Mutating a minibinder against a sterol-binding domain protein

The target is a sterol-binding domain protein from Thermotogae.

Target sequence: MTVREAVCKIKSLRAERLSEISGTYMFFIAGGEPSKFAVEILDGRLEVYEEDKPSDCSISTDLETFEGIVGGAVNPFAAFMSGKLKISGDLTFAMKLNKLLGGE

Starting minibinder sequence: SVNEAYNFGANALLEVKAEKDPKKKAKMAKKYIKEGDKIIKGLKKEIKNAKDKNSEEVKEIKYAIGFLRLVRKELKKILKKLQ

In silico complex, binder last:
């Protein structure tokens, strides 16, 4: 799954799931296209921006790790613990990230 | 398994944080700390029994143990606030 395909999938998330993952997430994906995007989930609304945004959670990773996560081959918690995925914030953002990217 | 350890730790922390009754919250946190410690013990045994202690499989088990220790630390912080 490409970064653009993942962004499109995020844009299609159903409203009932948004309350569990509320917050603003800023992604930096080295080698990705786009190489950065923000997801803002507030008050049952979801917006995606391909520019820097102030965020509750900043996520930095490379393209291979990101594609592995969104494709289901890489556990995002394992990527976090190994340093392949860097997440600012507490562990609850790792849980929200897992739900945002389609893992359960 | 490693995936089961991650799922346990994430669900445990989420459930404890969502519980609003302080007595139930404390009881849940204590229970999940004990269950997490059992899982860590089992994972350490897997490392001890591993053929190659430098394998990718052993590294993945060590990461899972680290995650459960982070969850335990957070659960202990929650218990301290409920005293």
């Amino acid at each position: 799954m490409t970064v653009r395909e993942a962004v499109c999938k995020i844009k299609s998330l159903r409203a009932e799931r948004l309350s569990e993952i509320s917050g603003t997430y800023m992604f930096f994906i080295a080698g990705g296209e786009p190489s950065k995007f923000a997801v803002e989930i507030l008050d049952g609304r979801l917006e995606v921006y391909e520019e820097d945004k102030p965020s509750d959670c900043s996520i930095s990773t490379d393209l291979e790790t990101f594609e592995g996560i969104v494709g289901g081959a890489v556990n995002p918690f394992a990527a976090f613990m190994s340093g392949k995925l860097k997440i600012s914030g507490d562990l609850t953002f790792a849980m929200k990230l897992n739900k945002l990217l389609g893992g359960e | 398994s490693v995936n089961e350890a991650y799922n346990f730790g994430a669900n445990a922390l989420l459930e404890v944080k969502a519980e609003k009754d302080p007595k139930k919250k404390a009881k849940m946190a204590k229970k999940y700390i004990k269950e997490g410690d059992k899982i860590i013990k089992g994972l350490k045994k897997e490392i001890k029994n591993a053929k190659d202690k430098n394998s990718e499989e052993v590294k993945e088990i060590k990461y899972a143990i680290g995650f459960l220790r982070l969850v335990r630390k957070e659960l202990k912080k929650i218990l301290k606030k409920l005293q």

Every structure and every effect on binding described here comes from computation, not from an experiment.

1. The first mutant is Leu13Phe, in the binder's first helix, where the leucine rests against the target's Leu91 and Met95. Predicted binding is weaker than for the starting design. The mutant cannot be placed on the target with confidence, so its contacts are unknown. A rigid ring may be harder to fit here than leucine, at least in this version of the binder.

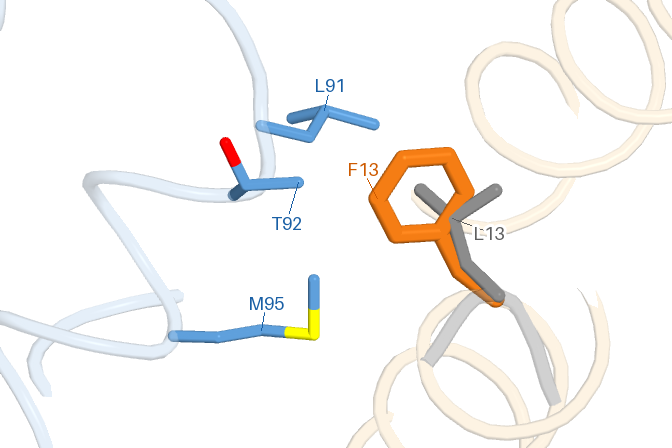
Leu13Phe overlaid on the starting pose, with the old side chain gray, the new one orange and target Leu91, Thr92 and Met95 blue. The close-ups each come from a single predicted structure, whose polar contacts are dashed; the text goes by what most predictions agree on, which may be fewer bonds.

2. Lys76Leu changes a residue of the binder's third helix that has no lasting contact with the target. Predicted affinity stays about the same. The leucine does not engage the target either, which probably explains why losing the charge matters so little. Lys76 stays.

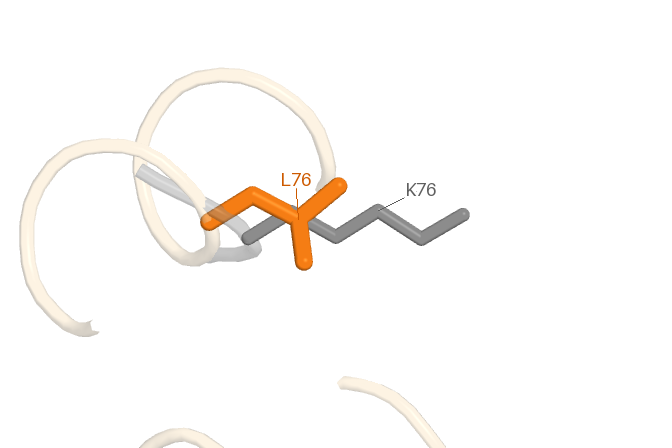
Lys76Leu, with no target residue near enough to be drawn.

3. Leu70Tyr replaces a third-helix leucine that lies against the target's Met81. Predicted binding is essentially unchanged, and the mutation is not kept. The tyrosine meets target Leu91 instead, while binder Leu13 loses its contact there. Binder Asn11 gains a hydrogen bond to target Lys99, and binder Leu14 reaches target Thr92 and Lys96. The gains and losses may simply cancel.

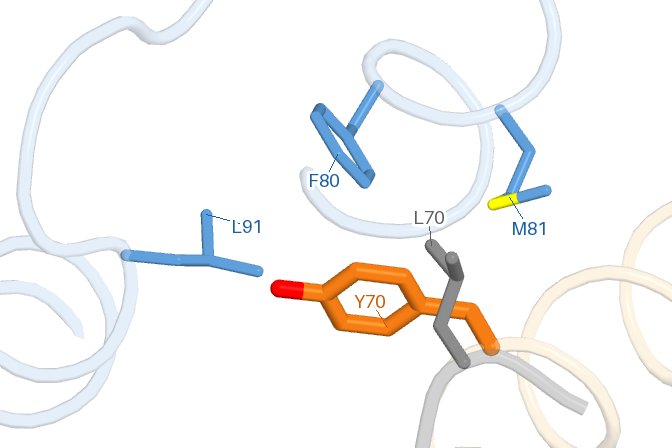
Leu70Tyr beside target Phe80, Met81 and Leu91.

4. Phe67Asp puts a short, acidic side chain in the third helix, in place of a ring that sits against the target's Phe77 and Met81. Predicted affinity decreases sharply, and no reliable bound arrangement emerges. The likely cost is twofold: nonpolar packing disappears, and a charge that prefers water faces a greasy surface.

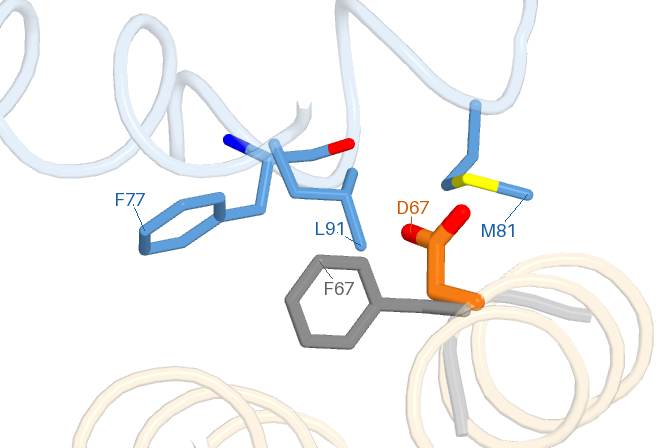
Phe67Asp overlaid on the starting pose, with target Phe77, Met81 and Leu91.

5. Glu74His alters a third-helix glutamate that only grazes the target's Leu91. Predicted binding is stronger, making this the best design so far. The histidine settles against Leu91, plausibly because a mostly neutral ring suits a leucine better than a carboxylate does. Elsewhere, binder Asn7 gains a hydrogen bond to target Asn98 and binder Leu14 meets target Lys96, while binder Leu70 leaves target Met81.

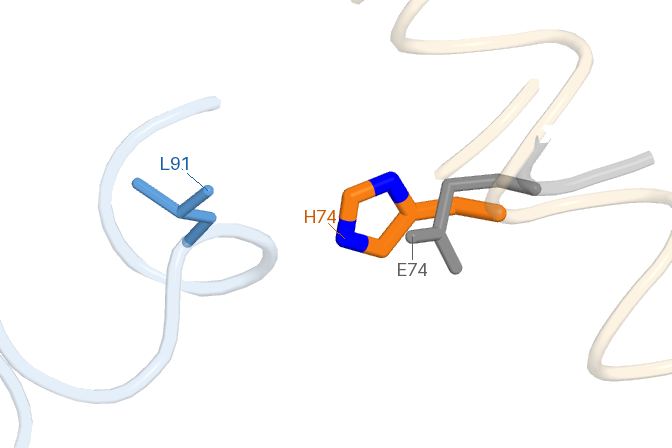
Glu74His next to target Leu91.

6. With His74 carried forward, Leu14Met/Gly66Tyr changes the first and third helices together. Binder Leu14 lies against target Thr92, Met95 and Lys96, while binder Gly66 just brushes target Met81. Predicted binding is greatly reduced, and the binder's placement becomes uncertain. Methionine may pack less snugly, or tyrosine may need room that glycine did not, but the two effects cannot be separated.

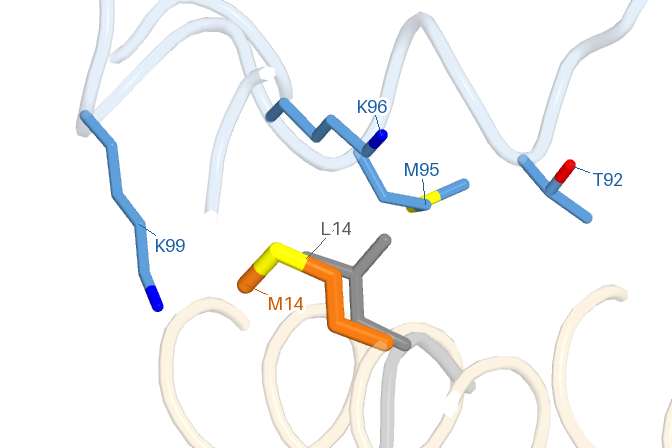
Leu14Met overlaid on the earlier pose, with target Thr92, Met95, Lys96 and Lys99.

7. Leu13Phe is now made in the His74 design, where the binder's Leu13 contacts the target's Met95. The result is much weaker predicted binding. There is no dependable complex to inspect, but adding His74 is evidently not enough to make the larger side chain acceptable.

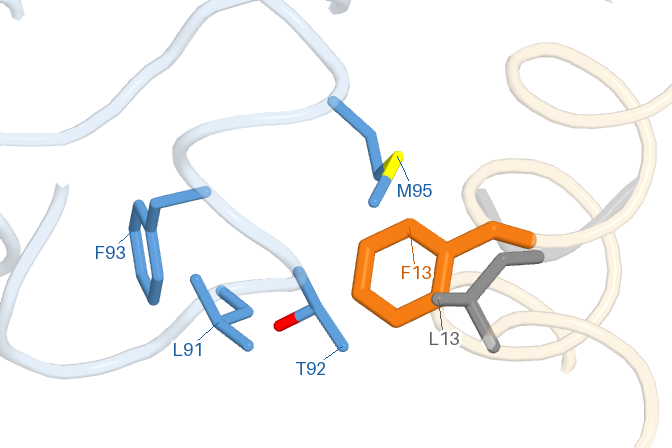
Leu13Phe overlaid on the earlier pose, with target Leu91, Thr92, Phe93 and Met95.

8. Phe67Ile exchanges the binder's ring, which now touches target Phe77, Met81 and Met95, for a branched nonpolar side chain. Predicted affinity falls steeply, and the mutant finds no well-defined position on the target. Being hydrophobic seems insufficient here: isoleucine is smaller and lacks the flat face that may let phenylalanine span this patch.

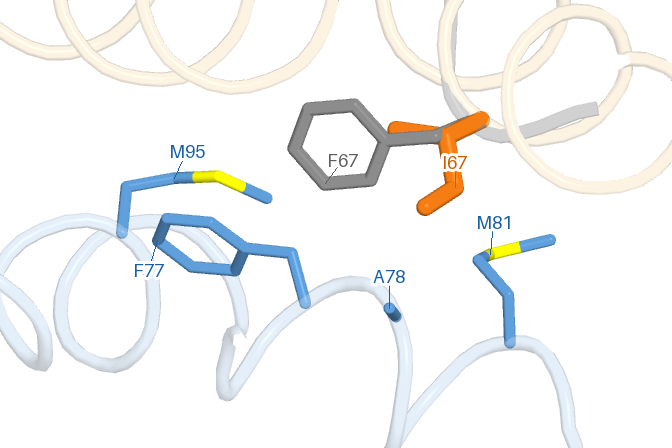
Phe67Ile overlaid on the earlier pose, with target Phe77, Ala78, Met81 and Met95.

9. His74Trp enlarges the binder ring that leans on the target's Leu91. Predicted binding is reduced, so histidine stays. The tryptophan lies against target Thr92 instead. Binder Lys17 also meets Thr92 and binder Leu70 regains target Met81, but the links from binder Asn7 to target Asn98 and binder Leu14 to target Lys96 are lost. The bulkier ring may shift the binder away from the fit that histidine allows.

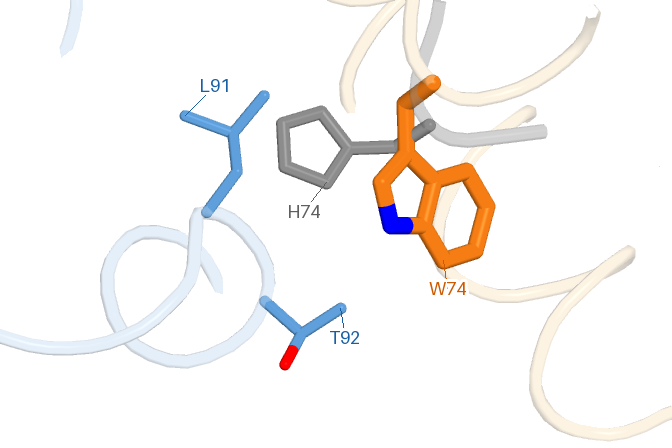
His74Trp beside target Leu91 and Thr92.

10. Tyr6Met replaces a first-helix tyrosine nestled against the target's Asn75, Phe77 and Ala78. A large decrease in predicted affinity follows, with no trustworthy model of the complex. A slim, flexible methionine probably cannot cover this meeting point of loop and helix as the broad ring does.

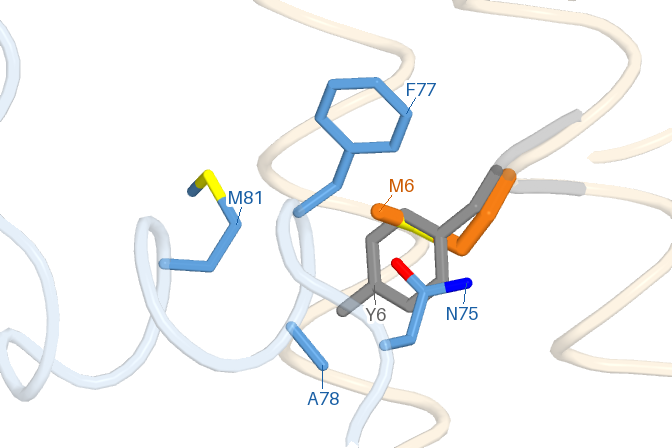
Tyr6Met overlaid on the earlier pose, with target Asn75, Phe77, Ala78 and Met81.

11. Lys17Phe changes a first-helix lysine that forms a salt bridge with target Asp90 in the starting design, though it now only skims Asp90 and Thr92. Predicted binding is far weaker, and where the mutant sits is unclear. A flexible, positively charged side chain may suit this polar, acidic spot better than a nonpolar ring, even without close contact.

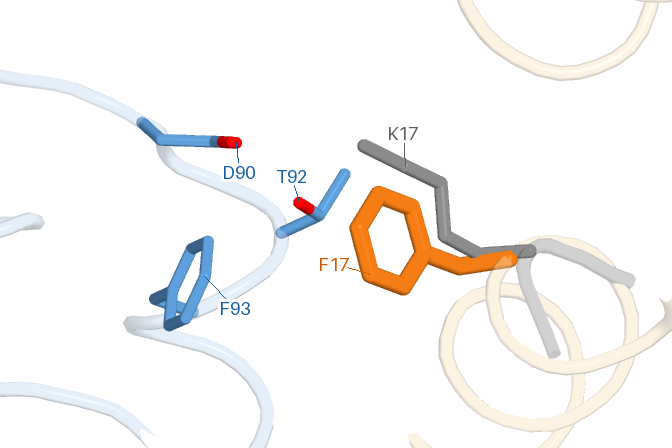
Lys17Phe overlaid on the earlier pose, with target Asp90, Thr92 and Phe93.

12. Tyr63Gln swaps a third-helix tyrosine, which presses on the target's Met81 and Ser82, for a smaller amide. Predicted affinity decreases greatly. The glutamine makes only glancing contact with target Ala78, Met81 and Ser82. This suggests that the ring's packing surface matters, and that an ability to form hydrogen bonds does not replace it.

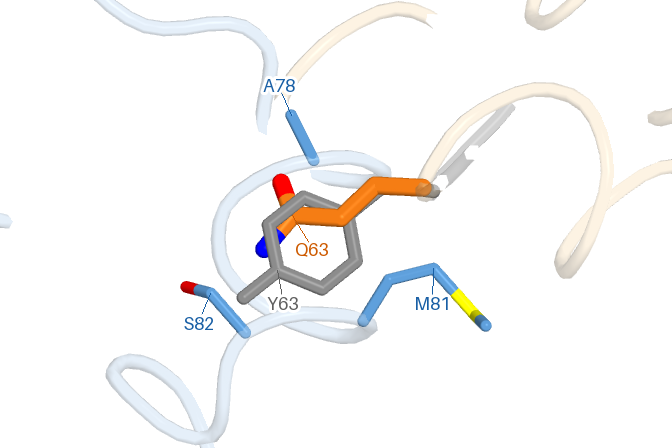
Tyr63Gln near target Ala78, Met81 and Ser82.

13. Phe67Leu puts leucine where the binder's phenylalanine meets target Phe77, Met81 and Met95. Predicted binding is much reduced, and the new contacts cannot be read reliably. Leucine is more comfortable in a helix than isoleucine, so their shared outcome points toward the missing ring more than toward helix stability.

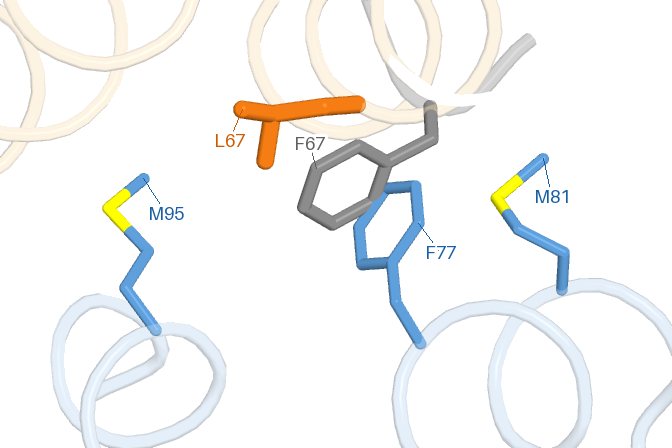
Phe67Leu with target Phe77, Met81 and Met95.

14. Leu13Phe/Lys81Ala combines a change at the binder leucine touching target Met95 with one near the end of the third helix, where the lysine has no regular target partner. Predicted affinity drops a long way, and the binding geometry is unresolved. Leu13Phe alone behaves similarly in this design, so it probably accounts for the loss, and Lys81Ala does not offset it.

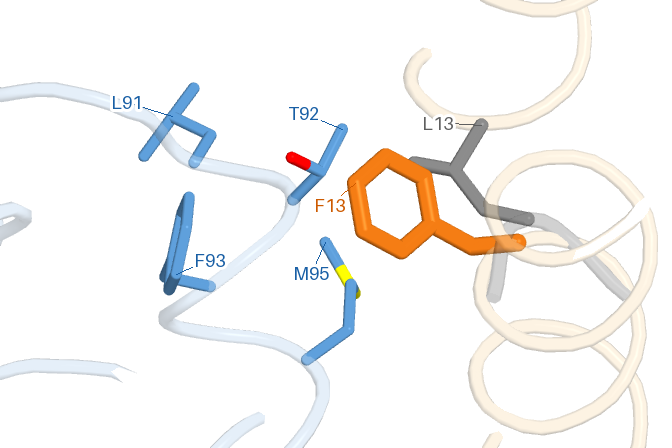
Leu13Phe from the double mutant, overlaid on the earlier pose with target Leu91, Thr92, Phe93 and Met95.

15. Glu60Gln removes the charge from a third-helix residue that makes no consistent target contact. Predicted affinity increases, and this becomes the best design so far. The glutamine lightly touches target Ala78, and binder Lys17 now rests on target Thr92. A neutral amide may be easier to hold near the nonpolar alanine, although so faint a contact is only a partial explanation.

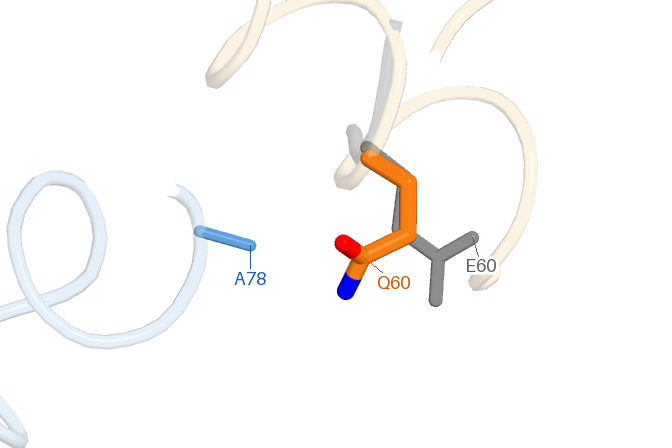
Glu60Gln near target Ala78.

16. Leu13Phe/Glu46Gln is made in the design carrying Gln60 and His74. Binder Leu13 touches target Met95, while Glu46, in the binder's second helix, has no stable target contact. Predicted binding is improved, and both mutations are kept. Phe13 spreads across target Leu91, Thr92 and Met95, while binder Lys17 loses its packing on Thr92. The broader contact may help, but it does not explain why the same ring fares poorly in earlier mutants. Gln46, Gln60 or both may alter how it is accommodated, and neither new mutation can take the credit alone.

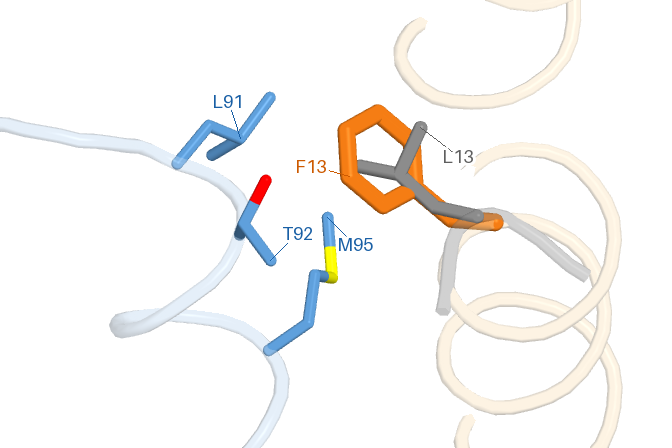
Leu13Phe with target Leu91, Thr92 and Met95.

17. Phe67Tyr adds a hydroxyl to the binder ring lying against target Phe77, Met81 and Met95. Predicted binding is far weaker than for the best design so far, and no convincing bound structure results. The hydroxyl may crowd the patch or be buried without a hydrogen-bonding partner. Taken with the aspartate, isoleucine and leucine mutants, this suggests a site that needs both phenylalanine's shape and its nonpolar character.

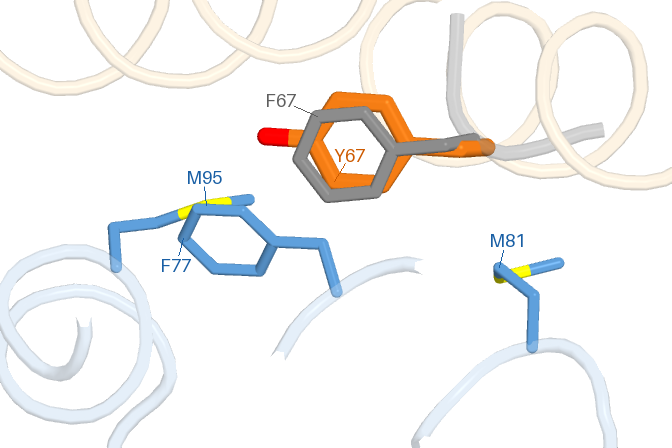
Phe67Tyr beside target Phe77, Met81 and Met95.

18. Val2Thr makes a residue at the start of the binder's first helix more polar, at a position with no persistent target contact. Predicted affinity increases, and the mutation is kept. The threonine also stays off the target, so contacts do not explain the gain. It may simply suit the start of a helix better than valine.

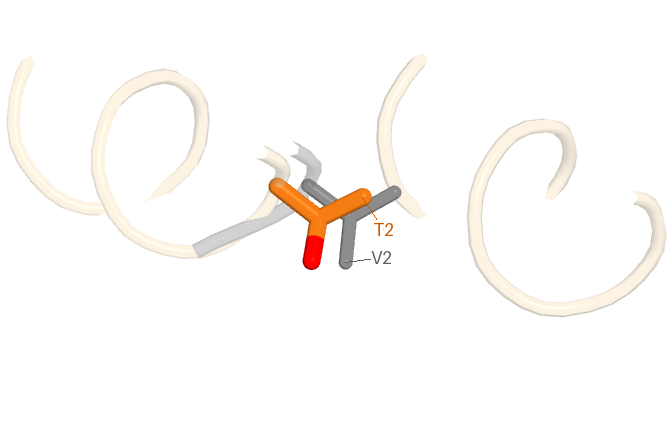
Val2Thr, with no target residue close enough to show.

The best design overall is mutant 18, which carries Val2Thr/Leu13Phe/Glu46Gln/Glu60Gln/Glu74His. Its predicted binding is much stronger than that of the starting design, and its interface is modelled with confidence.

Final sequence: STNEAYNFGANAFLEVKAEKDPKKKAKMAKKYIKEGDKIIKGLKKQIKNAKDKNSEEVKQIKYAIGFLRLVRKHLKKILKKLQ

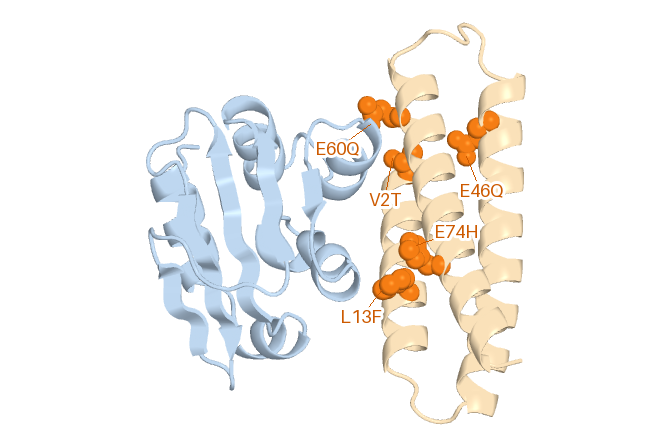
The whole final complex, with the target pale blue, the binder pale orange and the side chains that differ from the start as orange spheres.

The predictions favor a binder whose first and third helices cover the target's nonpolar Phe77, Met81, Leu91 and Met95. Aromatic side chains appear to carry this interface: binder Tyr6 against target Asn75, Phe77 and Ala78, binder Tyr63 against target Met81 and Ser82, and binder Phe67 against target Phe77, Met81 and Met95. The binder's Ala10 and Leu14 add nonpolar packing around target Met95, while its Asn3 and Asn7 form hydrogen bonds to target Asn75 and Asn98, respectively.

Near target Leu91, the predictions prefer a modest ring at binder position 74, with histidine ahead of both glutamate and tryptophan. Phenylalanine at binder position 13 is favored only in designs that also carry Gln46 and Gln60, so a side chain is best judged together with the rest of its sequence. Outside the main contact patch, neutral polar residues are favored at binder positions 2 and 60.

The binder changes to avoid, on these predictions, are replacing Phe67 even with a close relative, trading Tyr6 or Tyr63 for a slimmer flexible side chain, putting a nonpolar ring at position 17 beside target Asp90, and combining Leu14Met with Gly66Tyr.